# Designing a minibinder for an AcrR family regulator

The target is an AcrR family DNA-binding transcriptional regulator from Nocardiaceae.

Target sequence: MTASARDRLIAGAIELLRTKGVAGTSVADLVAASGTARRSIYLNFPDGREELLEASSRAAGAVMSAQLRSALDVDDSAEALTEFVRVWADALEGSDYRAGCPIVAVALGGDQVPAGPSIAAEVFADWTGAIADRLVRGGVDEDTAASLATMIVASIEGATVMSIAQRSTEPLDRVTWHLRELVALHG

Starting binder: MSIRELLSEFDLTEEEIDILERALEITKDIKDYEDQALKFIKYAKKNGVKKKVFDLLIKAIFS

All structures here are computer models, and every effect on binding is predicted from them rather than measured.

## Binder helices 3 and 4

Q: The starting binder is our first parent sequence. What happens with Y33R and L38K in helix 3, plus I61L and F62I in helix 4?

A: Predicted affinity decreases sharply. Binder Y33 hydrogen-bonds to target R6, whereas arginine puts a like charge beside it. Binder K38 also loses leucine's contact with target S70. Repulsion and lost packing may both contribute.

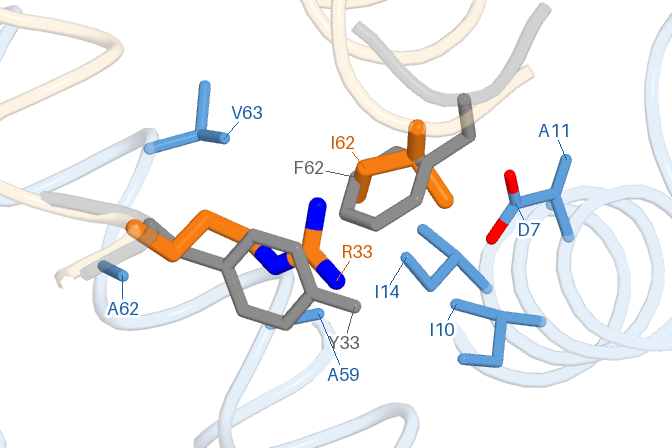
Binder F62I and Y33R near target D7, I10 and A59, with old side chains gray, new ones orange and target residues blue. Throughout, dashed lines are the polar contacts of just the one model drawn; a bond that most other predictions lack is treated as absent in the text.

Q: What about I3L, E34P, F54S and L57V?

A: The modelled interaction gets much weaker, and no reliable pose emerges. In the parent sequence, F54 rests against target I14, R18, A60, V63 and M64. Serine probably cannot cover this largely hydrophobic patch, and proline may disturb helix 3.

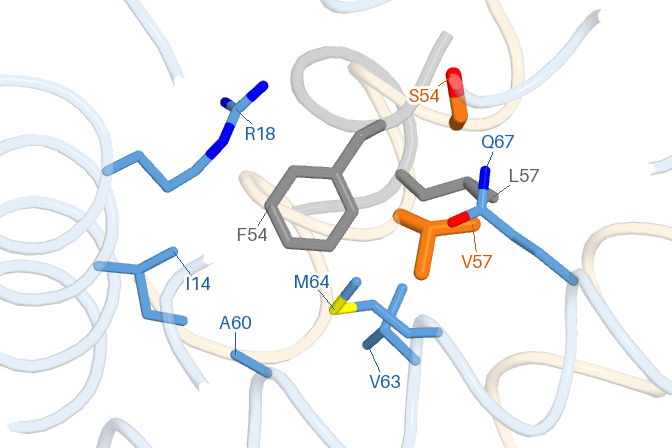
Binder F54S and L57V, overlaid on the parent pose, near target I14, M64 and Q67.

Q: How do I3V, E34S, A37L and L38F fare?

A: The predicted effect is strongly negative, with the binder's placement uncertain. This step removes the charge that pairs binder E34 with target R69 and enlarges side chains facing target V63, A66 and S70, possibly crowding them.

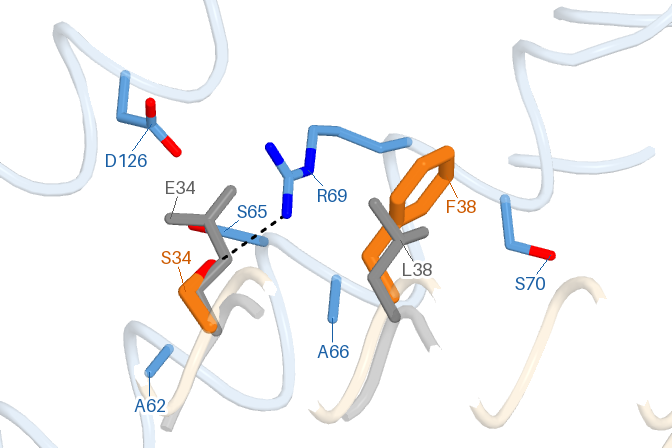
Binder E34S and L38F beside target A66, R69 and S70.

Q: Does the loop mutation K50I matter?

A: Predicted affinity decreases. Neither side chain has a stable contact with the target, so the contacts leave this unexplained.

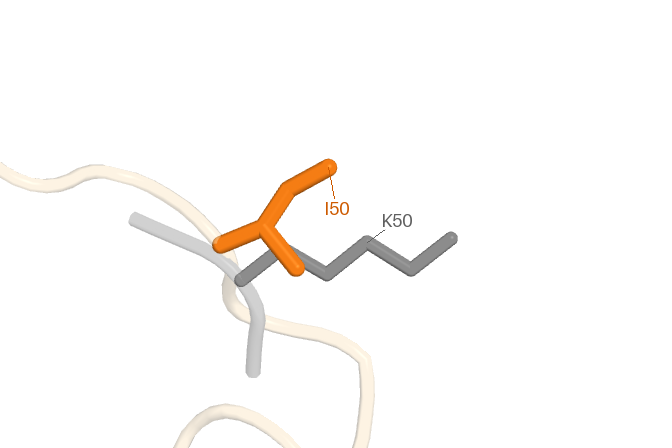
Binder K50I, with no target residue near enough to draw.

Q: What follows from S2T, I3L, L24M and F62R?

A: A large decrease in predicted affinity, without a dependable pose. The first three positions only graze target M1 in the parent sequence. Binder F62 lies against target D7, I10 and A59, so exchanging its ring for a charge is a plausible, though unisolated, cause.

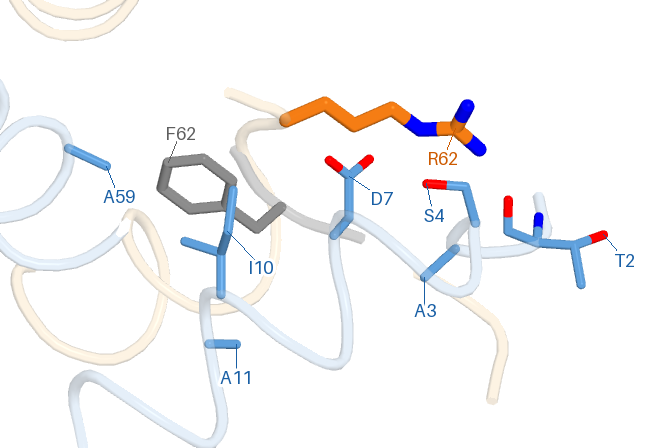
Binder F62R, overlaid on the parent pose, near target D7, I10 and A59.

Q: And I61L with S63V, at the binder's C-terminus?

A: Predicted affinity is essentially unchanged. Either residue at binder position 61 merely brushes target V63. The new valine forms a backbone hydrogen bond with target A3, without evident benefit. Neither mutation is kept.

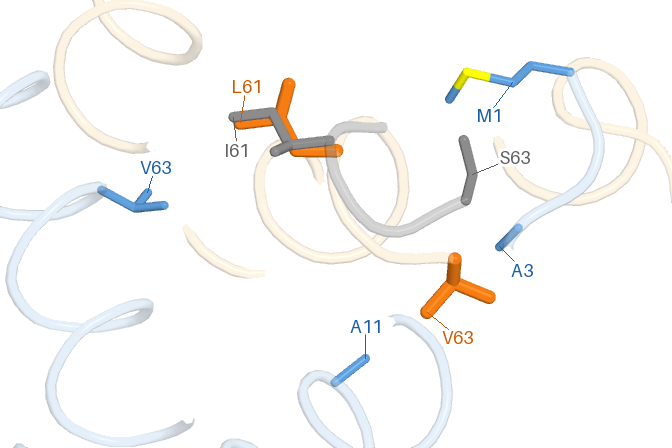
Binder S63V and I61L near target A3 and V63.

Q: Suppose helix 4 takes F54Q and F62K?

A: The modelled interaction becomes far weaker, and its geometry is uncertain. Both aromatic rings give way to polar side chains, which presumably suit the surfaces around target I14 and I10 poorly.

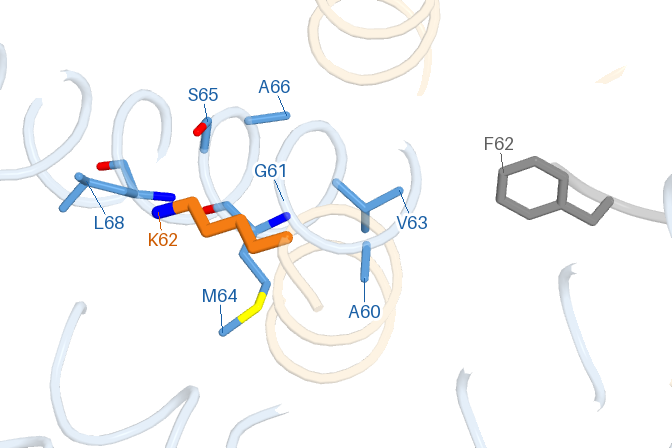
Binder F62K, overlaid on the parent pose, with target A60, V63 and M64.

Q: What do Y33H, F54L, L57M and F62I do?

A: Their predicted effect is strongly negative, again with no trustworthy pose. Binder positions 54 and 62 remain hydrophobic, suggesting that ring size or shape matters too. However, the residues facing target R6 and Q67 change in the same step.

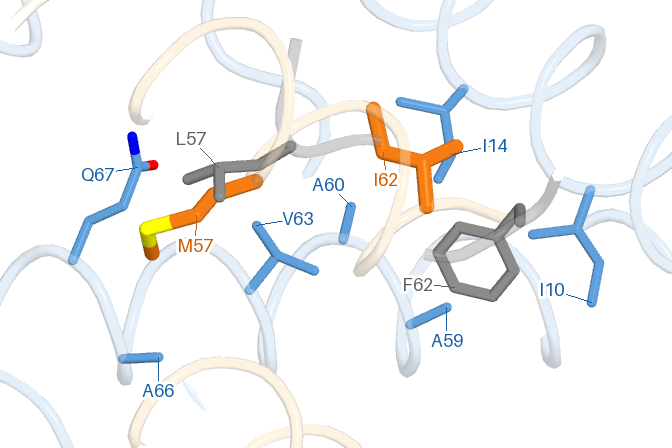
Binder F62I and L57M, overlaid on the parent pose, near target I10, V63 and Q67.

## Around target R69 and R18

Q: What if E34K and D55R reverse two binder charges?

A: Predicted affinity decreases. Salt bridges to target R69 and R18 disappear, as does binder L38's contact with target S70. Binder K34 now sits near the like-charged target R69 but pairs with target D126, perhaps compensating in part.

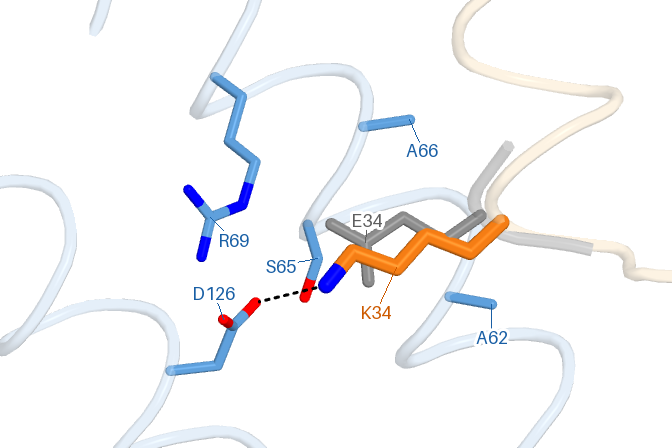
Binder E34K near target R69 and D126.

Q: And E34S alone?

A: The modelled interaction gets much weaker. Glutamate contacts target A62, S65 and A66 and bridges to R69, while serine retains only A62. Since the step with lysine costs less, reach and a salt bridge to either neighbouring charge appear valuable.

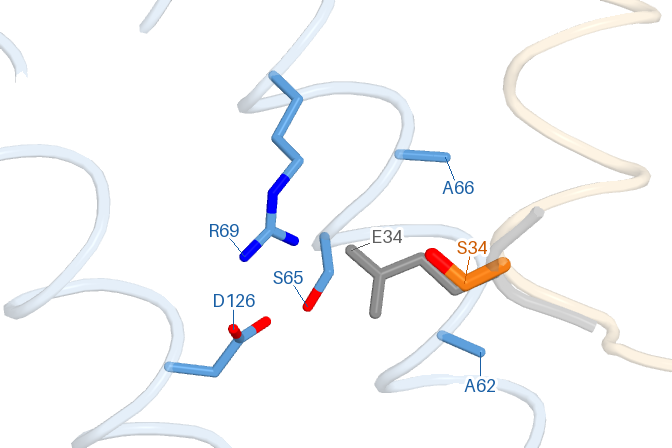
Binder E34S facing target A62, S65, A66 and R69.

Q: Where do S2Y, Y33L, L38Y and F54K lead?

A: Predicted affinity decreases steeply, and the binder finds no convincing placement. Putting a charge where binder F54 meets target I14, V63 and M64 is a likely liability, though this step cannot separate the mutations.

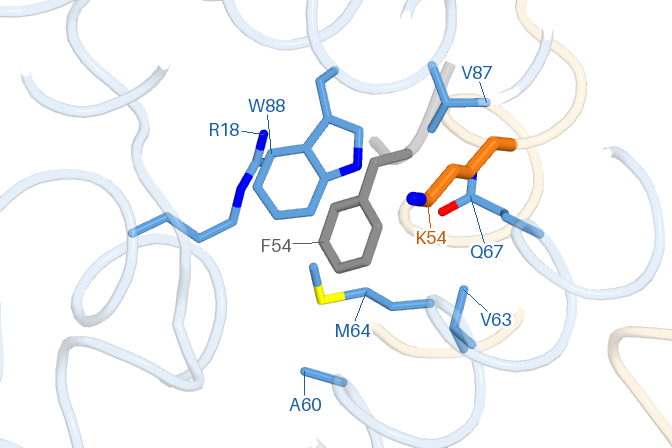
Binder F54K, overlaid on the parent pose, near target R18, V63 and M64.

## Binder helix 3 and the following loop

Q: What comes of pairing Y33L with Q36K?

A: The predicted effect is positive, and both join the parent sequence. Binder position 33 gives up its hydrogen bond to target R6 but now touches A62 as well as A59, while binder L38 gains target R69. Leucine may suit those small nonpolar residues, although binder K36 could contribute without a lasting contact.

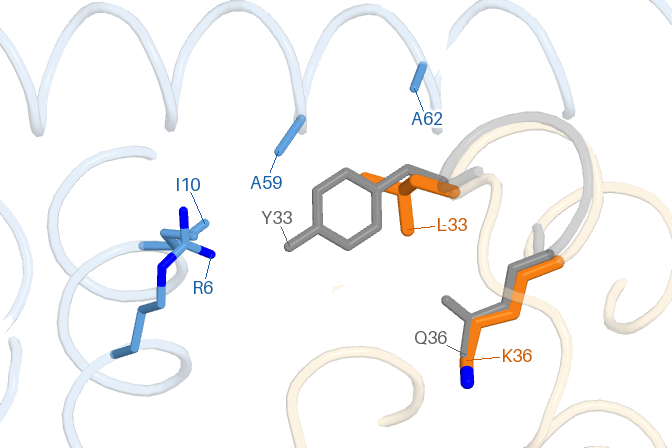
Binder Y33L and Q36K with target R6, A59 and A62.

Q: How does the loop respond to K52N?

A: The modelled interaction gets stronger, so the mutation is kept. Lysine's salt bridge to target E83 goes, but asparagine preserves the backbone hydrogen bond to target Q67 and adds another to that residue. A short amide may fit better beside this glutamine.

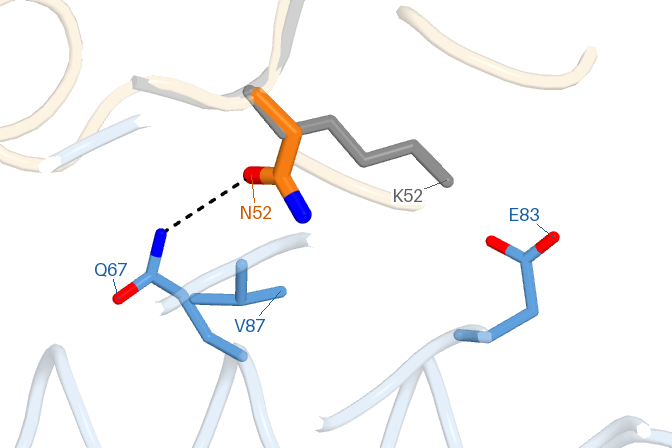
Binder K52N near target Q67 and E83.

Q: What happens with E34S, A37W, K42H and S63L?

A: Predicted affinity decreases greatly. Binder positions 34 and 42 lose salt bridges to target R69 and D73, and binder F54 loses target I14 and A60. Bulky tryptophan may shift the fit, but E34S was already costly alone. New contacts at the target's N-terminus do not make up the difference.

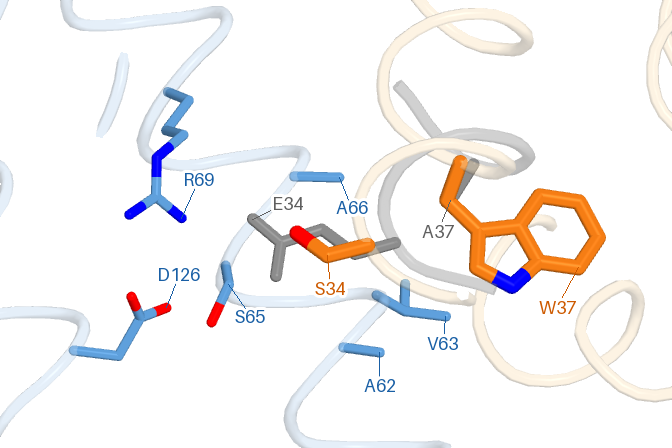
Binder E34S and A37W beside target V63, A66 and R69.

Q: Suppose L33Y and K36Q restore the original residues, alongside E15N and V53T?

A: The predicted effect is about neutral, and the parent sequence stays. Binder position 33 loses target A62, and binder N52 loses a hydrogen bond to target Q67, while binder T53 settles against target D90. Gains may offset losses, so leucine at position 33 does not look essential.

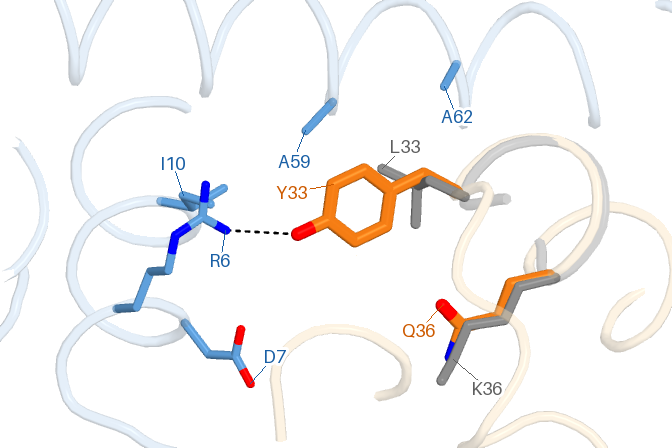
Binder L33Y and K36Q with target R6, A59 and A62.

Q: What about A37I with S63Y?

A: The modelled interaction gets weaker. Binder I37 reaches target A66 in addition to V63, while the terminal tyrosine only skims the target. Position 37 may have little spare room, though neither mutation is tested alone.

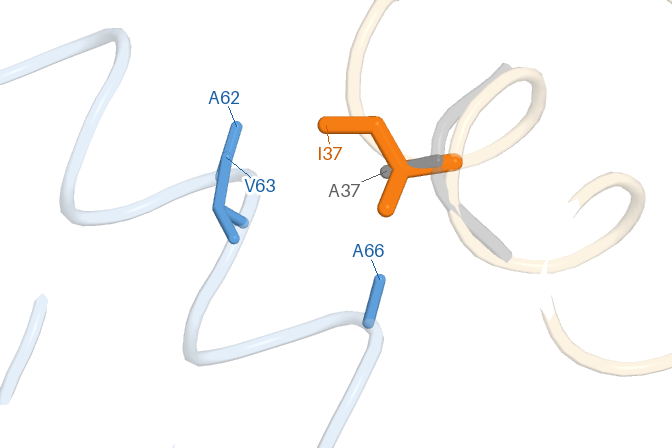
Binder A37I against target V63 and A66.

## Around target E15 and S70

Q: How does D55Y in helix 4 fare?

A: Its predicted effect is negative. Tyrosine lies against target E15 and removes a like-charge pairing there, but sacrifices the salt bridge to target R18. The earlier step containing D55R also fits the inference that this bridge matters.

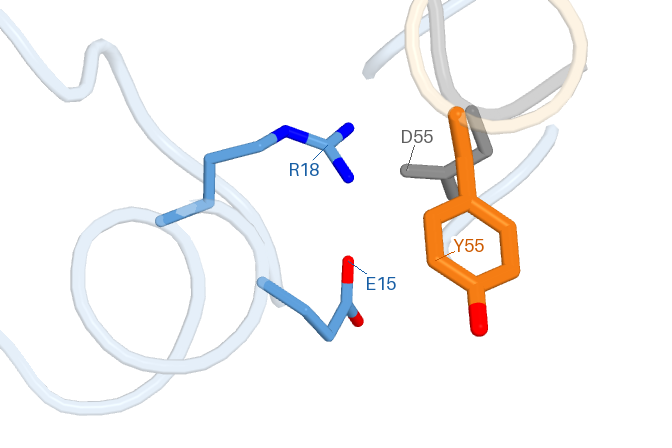
Binder D55Y beside target E15 and R18.

Q: What results from I3L, R22E, K42N and I61L?

A: Predicted affinity increases, and all four are kept. Binder position 42 exchanges a salt bridge with target D73 for a hydrogen bond to target S70. Binder L3 and E22 make no persistent contacts, and L61 only grazes the target. Elsewhere, binder L33 gains target V63, and binder N52 loses its extra bond to target Q67. No single mutation can take the credit.

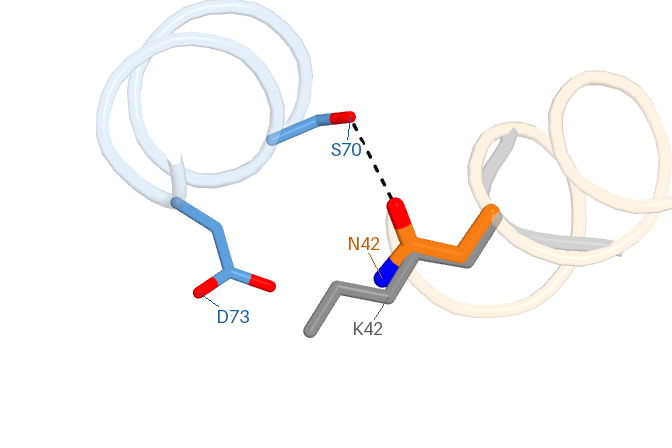
Binder K42N near target S70 and D73.

## The whole interface

The best design carries I3L, R22E, Y33L, Q36K, K42N, K52N and I61L. Its pose is confidently modelled, and its predicted interaction is far stronger than the starting binder's.

Final binder: MSLRELLSEFDLTEEEIDILEEALEITKDIKDLEDKALKFINYAKKNGVKKNVFDLLIKALFS

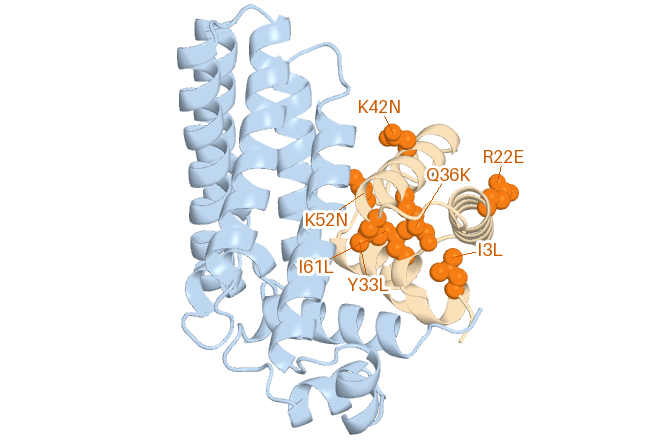
The final complex, with the target pale blue, the binder pale orange and mutated side chains as orange spheres.

The predictions favor a hydrophobic binder face centred on target V63: aromatic F54 and F62, aliphatic L38, I41, L57 and I58, and a small A37. Binder position 33 accommodates leucine or tyrosine.

Around that face, they favor acidic binder residues E34 and D55 opposite target R69 and R18. Polar partners complete the modelled interface, with binder N52 at target Q67 and binder N42 and K45 at target S70.

They argue against shortening binder E34 or removing the charge of D55. On the less direct evidence of combined mutations, they also disfavor replacing F54 or F62, enlarging A37, or placing a positive charge beside target R6.